A binder for this site on the phosphohistidine phosphatase SixA of Boudabousia liubingyangii faces mixed chemistry. Acidic side chains and arginines flank a nonpolar patch, so burying carbon must be reconciled with accommodating charges of both signs. Every structure and outcome here comes from computer prediction, and none is measured.

Target sequence: MCDMRNTIVLVRHSTAERFSANGDLGRALTPEGQEQAIELGKLLVKELGPSVDCLVASHAVRAQETADAIGQNLKIENLWMDRAIYDSDVDSLREIVHSCERKTLVIVGHEPTISVFAAALICDDCPGRELVYGGVPTASAIVLKTDLPFDQVCCGSCDLEAFLHAEIG

Starting binder, 71 residues: MKKIKELIEKFENLEELVEEFSRANKQIMRNLRRLAKGEKNSKETFKILFKFFFHRLKKILDIFNDIEKLL

Co-folded model of the target and the binder:
Amino acid sequence: MCDMRNTIVLVRHSTAERFSANGDLGRALTPEGQEQAIELGKLLVKELGPSVDCLVASHAVRAQETADAIGQNLKIENLWMDRAIYDSDVDSLREIVHSCERKTLVIVGHEPTISVFAAALICDDCPGRELVYGGVPTASAIVLKTDLPFDQVCCGSCDLEAFLHAEIG
Amino acid sequence: MKKIKELIEKFENLEELVEEFSRANKQIMRNLRRLAKGEKNSKETFKILFKFFFHRLKKILDIFNDIEKLL
């Protein structure tokens, strides 16, 4: 049966090179990181179906490349970058969620903010909430569902539907 | 030298963990300032941030132990 619930997917960008001549923002995915991000897209298709409404990524190269790799398999209706995700805190990510007027939103960002925001949104009683404590690996996707309109999403208002991680190799 | 390659890898991993630790510290400080002002939800966010911070510290210590074994 079709799941009509609002969906938030929080993604930590895939594995990136440690050095870039263009500074931290310019760190690109490793070849293995590219393959991981493509695989994560396949896992997301299996979990969510063939398409999502929106994906917003940090403007860091590694986040953009992760989004592009996911998009090779998952159809993304609207994809854009938001600079606020790069030096974000949970408030920045919450504002992105509150501004969404569609039903499915993917955010590609960075630690610690991805895992901290996920932990804050997941209800206290949800099995698996502890999976996001202390951080998540690169190329992880945390799939959250809520009955609330996005502009009312708050602490504890989401269910943890799935935790997806693309292995290296 | 195989031992040197392993040490380089361990220090590269350590560098990434130290950066994550630093970012978590910045967010902890921001959250504490908000809590001092009485802002809603800051106390819960602090608890989550502290767990992340502590987890990273444990990983840093594990890498130090690995480095010590290579010496």

The starting minibinder presents mostly charged and polar residues from helix 1, and lays helix 2 across target V116 and its surroundings. Each step makes substitutions in the incumbent, the best design so far.

## Step 1

The predicted outcome of E9D, E12W, A24L and R30K is a gain in binding. On helix 1, D9 forms a new salt bridge with target R18, and W12 lies against that arginine as E12 did. L24 brings more nonpolar surface to target P112, while K30 pairs with target D91 as well as D89. No substitution can be credited separately, and all four enter the incumbent.

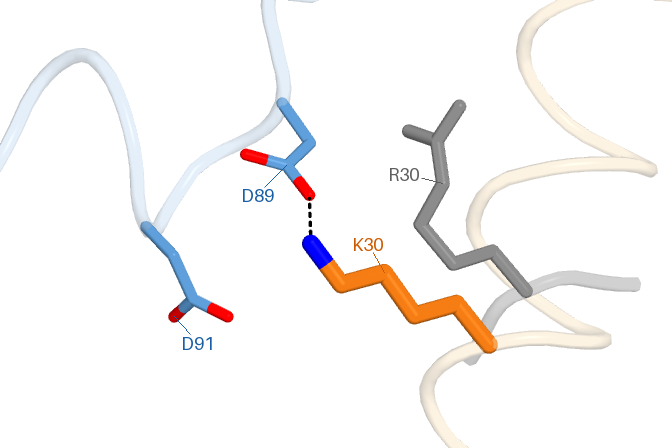
R30K beside target D89 and D91, with the old side chain gray, the new one orange and target residues blue. In every panel, a dashed line is a polar contact in that particular model; some don't hold up in repeat predictions, and the text doesn't count them.

## Step 2

When you put E20K and R34A into the binder, predicted affinity falls. K20 still touches target E111 and P112 but brings a positive charge near target R12, and A34 gives up the salt bridge to target D91. Either could explain the loss, and the incumbent stays.

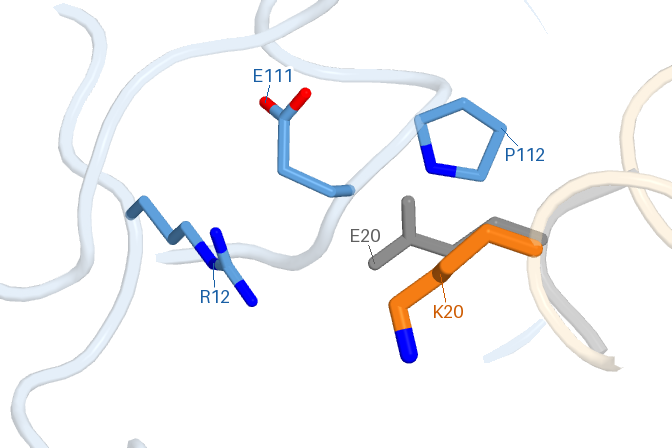
E20K with target R12, E111 and P112.

## Step 3

In the variant with R23K, L24F, Q27L and K30R, predicted recognition is far poorer than in the incumbent. The original residues form a helical face covering target P112, T113, D89 and D91. The variant cannot be placed reliably on the target, so its contacts offer no explanation, and it is dropped.

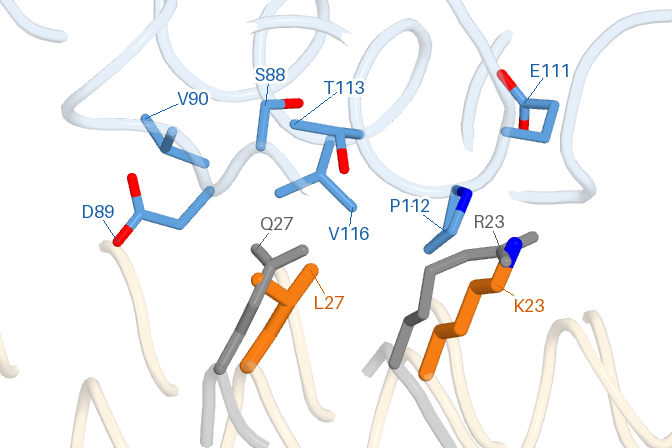
Q27L and R23K near target D89, P112 and T113.

## Step 4

The modelled effect of D9T, Q27M, R34L and I48Y is much reduced engagement. T9 and L34 forfeit salt bridges to target R18 and D91. M27 trades a hydrogen bond to target T113 for nonpolar contact, and Y48 puts a bulky ring against target A119 and A120. Lost charge pairing and crowding are both plausible causes, and the incumbent stays.

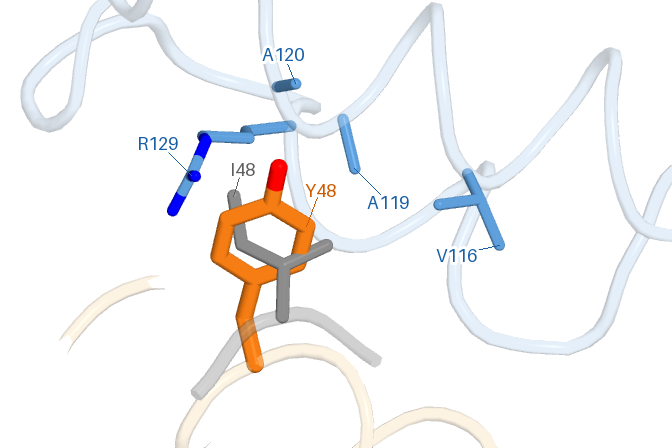
I48Y with target V116, A119, A120 and R129.

## Step 5

The predicted outcome of I8M, L24I, Q27A and R34K is a loss of binding. I24 still meets target P112, and K34 pairs with target D89 and D91. However, A27 no longer reaches target D89 or T113, M8 loses a glancing touch on target R18, and binder D9 and E20 lose their contacts. The lysine's pairing apparently cannot compensate, and the set is dropped.

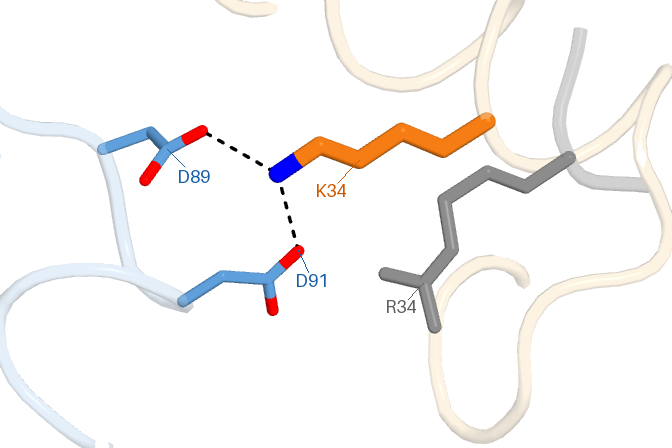
R34K with target D89 and D91.

## Step 6

When you put L49F into helix 2, predicted affinity falls. Both side chains rest against target V116, so the contacts do not explain the difference. The rigid ring may fit this space less well than leucine, which is retained.

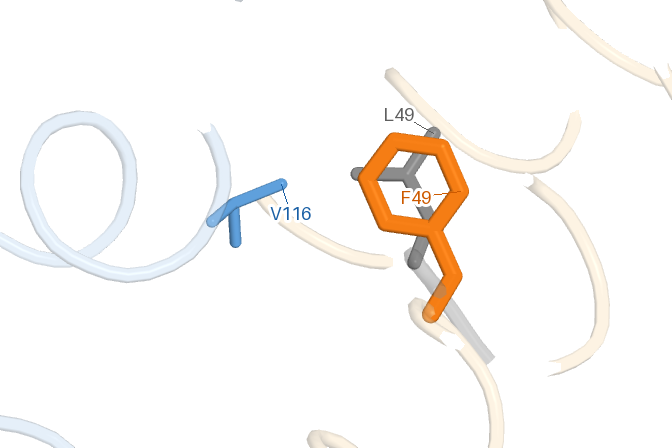
L49F against target V116.

## Step 7

In the variant with W12S and R34Y, predicted recognition is poorer. S12 still touches target R18 but offers it much less surface, and Y34 replaces the salt bridge to target D91 with a hydrogen bond. Both partners survive, perhaps held more weakly, and the incumbent stays.

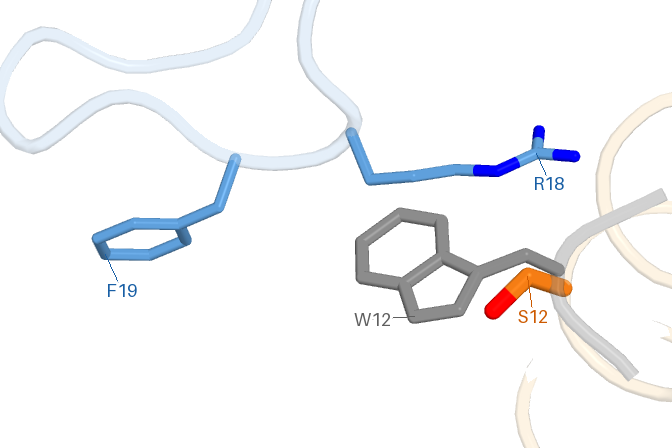
W12S with target R18 and F19.

## Step 8

The modelled effect of R56Y is improved engagement. On helix 2, the arginine's salt bridge to target E111 gives way to a tyrosine lying against target P112 and G134. Proline and glycine offer surfaces that suit an aromatic ring, which probably outweighs the lost charge pair. Binder W12 also gains contact with target F19, and Y56 enters the incumbent.

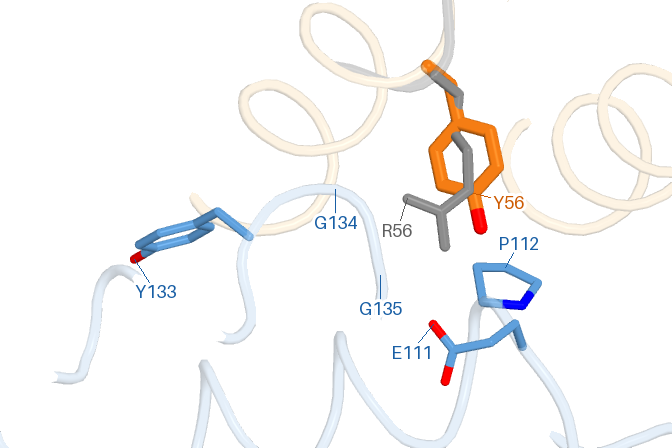
R56Y with target E111, P112 and G134.

## Step 9

The predicted outcome of R23H is no real change in binding. The arginine hydrogen-bonds to the backbone of target E111. The histidine instead bonds to target T113 and the S88 backbone, and touches target D87 and P112. The exchange seems to be an even one, so R23 stays.

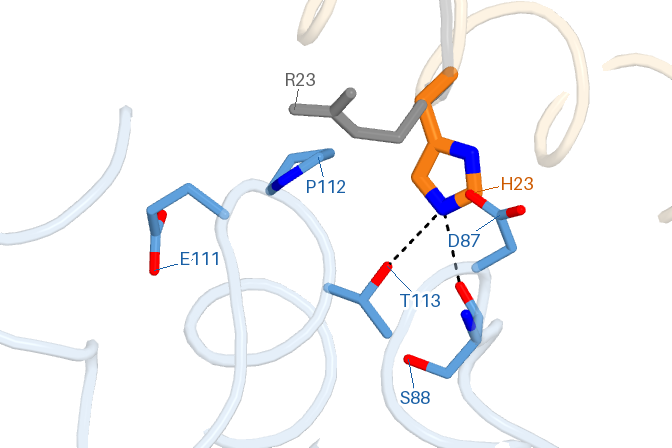
R23H among target D87, S88, E111, P112 and T113.

## Step 10

When you put E39K into the loop between the helices, predicted affinity holds. Neither residue makes lasting contact with the target, which probably explains why reversing the charge matters little. The incumbent is unchanged.

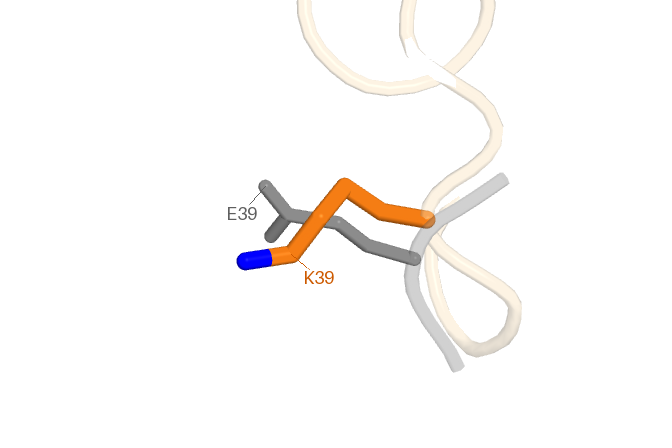
E39K, with no target residue close enough to draw.

## Step 11

In the variant with R23H and N41D, predicted recognition is improved. H23 again meets target P112 and the S88 backbone. In the binder's loop, where N41 had no steady partner, D41 settles against target C154 and C155 and hydrogen-bonds to the C155 backbone. Since R23H alone is neutral, the gain likely depends on D41, by itself or together with H23. Both enter the incumbent.

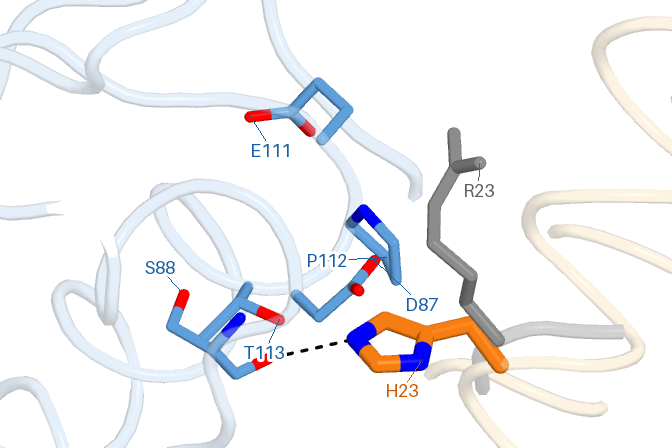
R23H near target S88, E111 and P112.

## Step 12

The modelled effect of W12G, E20L, L24Q and F52Y is much reduced engagement. The substitutions remove the ring covering target R18 and F19, alter polarity beside target P112, and add a hydroxyl to the ring that meets target V116 and A119. No dependable bound structure emerges to separate these effects, and the set is dropped.

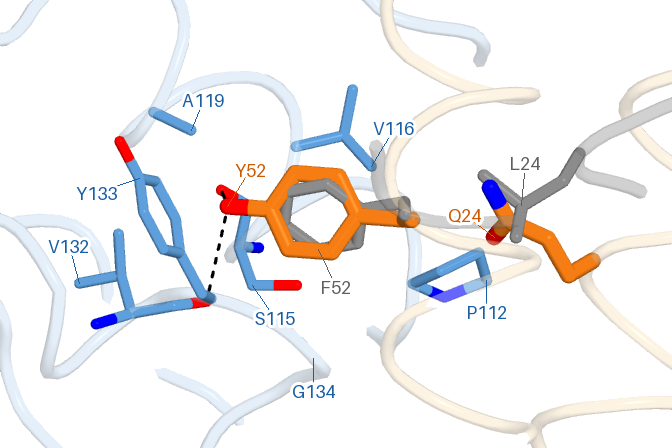
F52Y and L24Q near target P112, V116, A119 and Y133.

## Step 13

The predicted outcome of E39K, now tried on the newer incumbent, is no real change in binding. The position still has no steady target partner. Binder R34 loses its salt bridge to target D91 while I48 and F52 gain nonpolar contacts, so that bridge may not be indispensable. E39 stays.

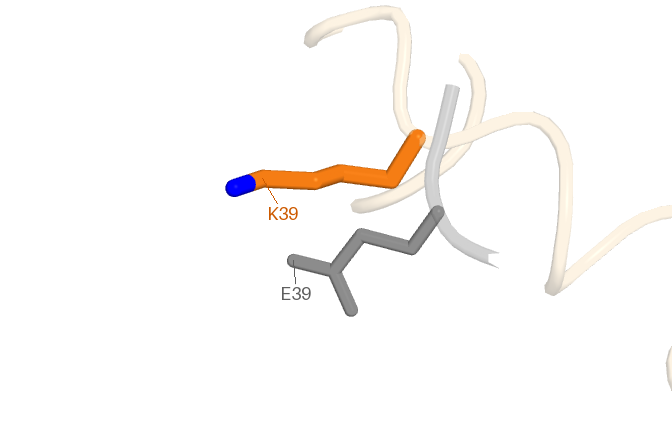
E39K, with the old binder overlaid on the new pose and no target residue close enough to draw.

## Step 14

When you put D9E, R34D, F52P and K59R into the binder, predicted affinity falls steeply. E9 keeps the salt bridge to target R18, and R59 keeps the hydrogen bond to the target G134 backbone. D34, however, sets acid against acid at target D91. P52 retains only target V116 from the phenylalanine's broad footprint and may distort helix 2. These two are the likeliest causes, and the incumbent stays.

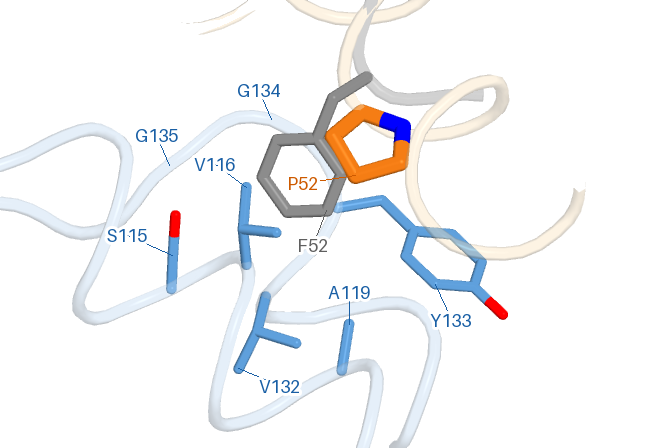
F52P with target S115, V116, A119, Y133 and G134.

## Step 15

In the H23M variant, predicted recognition is about equal to the incumbent's. Methionine keeps contact with target P112 but loses the hydrogen bond to the target S88 backbone, suggesting that this bond adds little. H23 stays.

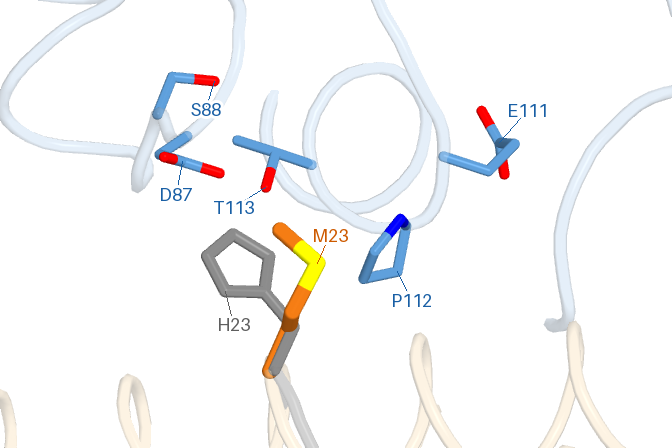
H23M near target S88 and P112.

## Step 16

The modelled effect of T45V is comparable engagement. Threonine and valine have nearly the same shape and both touch target V90, so the hydroxyl seems unimportant at this helix 2 position. T45 stays.

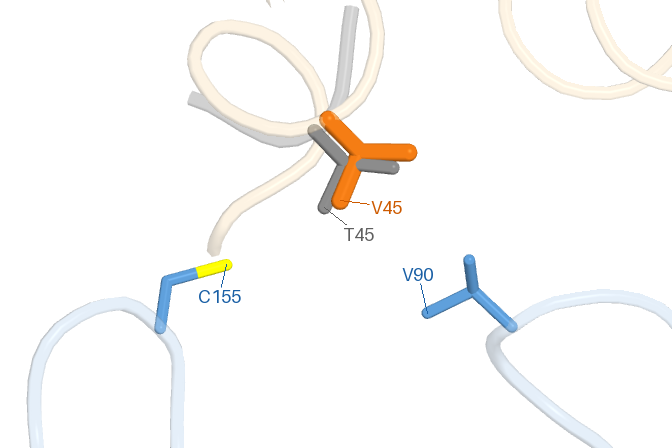
T45V with target V90 and C155.

## Step 17

The predicted outcome of Q27M, R33N, H55I and L57T is no real change in binding. M27 gives up hydrogen bonds to target V90 and T113 but lies against target D89, T113 and V116. I55 keeps target Y133 and loses G134, while positions 33 and 57 have no steady target partners. Methionine thus appears tolerable at 27, making it a less likely cause of the loss in step 4. The incumbent stays.

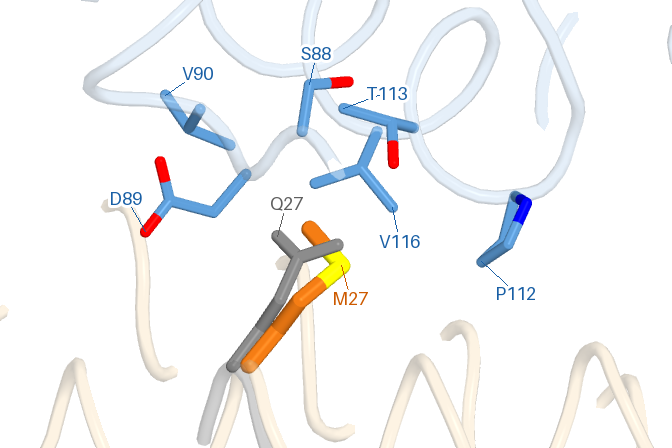
Q27M among target D89, V90, T113 and V116.

## Step 18

When you put K59T into helix 2, predicted affinity holds. The hydrogen bond to the target G134 backbone disappears with nothing in its place, so it probably contributes little. K59 stays.

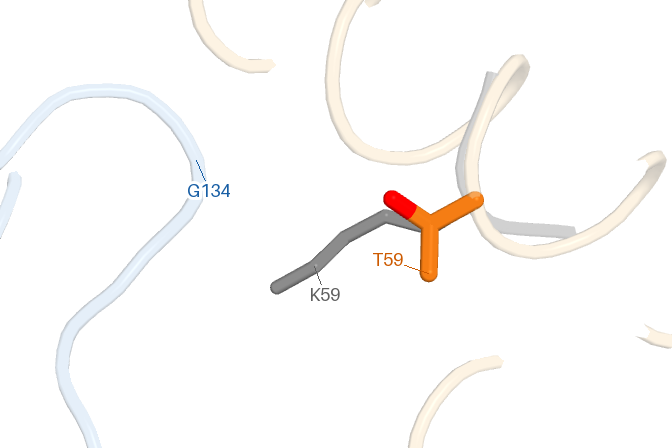
K59T near target G134.

## What the target wants

The best design is the incumbent from step 11, carrying E9D, E12W, R23H, A24L, R30K, N41D and R56Y. It is predicted to bind far better than the start, with a confidently modelled interface.

Final binder: MKKIKELIDKFWNLEELVEEFSHLNKQIMKNLRRLAKGEKDSKETFKILFKFFFHYLKKILDIFNDIEKLL

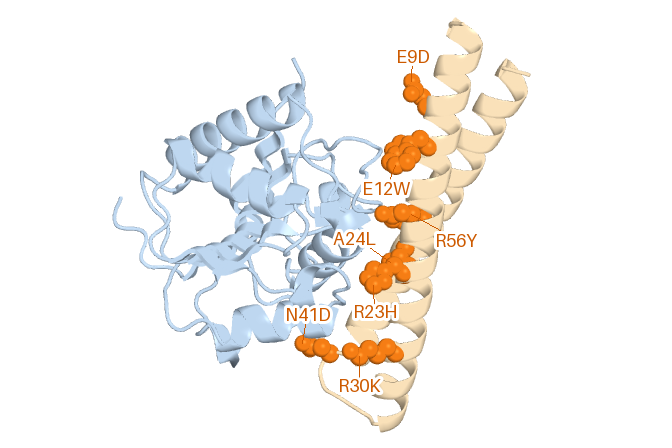
The final complex, with the target pale blue, the binder pale orange and side chains that differ from the start as orange spheres.

The predictions favor a nonpolar center, with binder I48, L49 and F52 around target V116, and L24 and Y56 against target P112. Tyrosine over arginine at 56 and leucine over phenylalanine at 49 are the clearest preferences, since each is tested alone.

Around that center, with support only from combined substitutions, they favor an acid at binder 9 and a large ring at 12 for target R18. They also favor basic residues at 30 and 34 for target D89 and D91, and aspartate at 41 by target C155. Binder position 27 appears to suit a side chain long enough to reach target T113, whether glutamine or methionine. Positions 23, 39, 45 and 59 tolerate the substitutions tried singly.

The predictions argue against placing like charges together, as binder K20 does with target R12 and D34 with target D91. Proline at 52 and extra bulk at 48 are also suspect, although each appears only alongside other changes.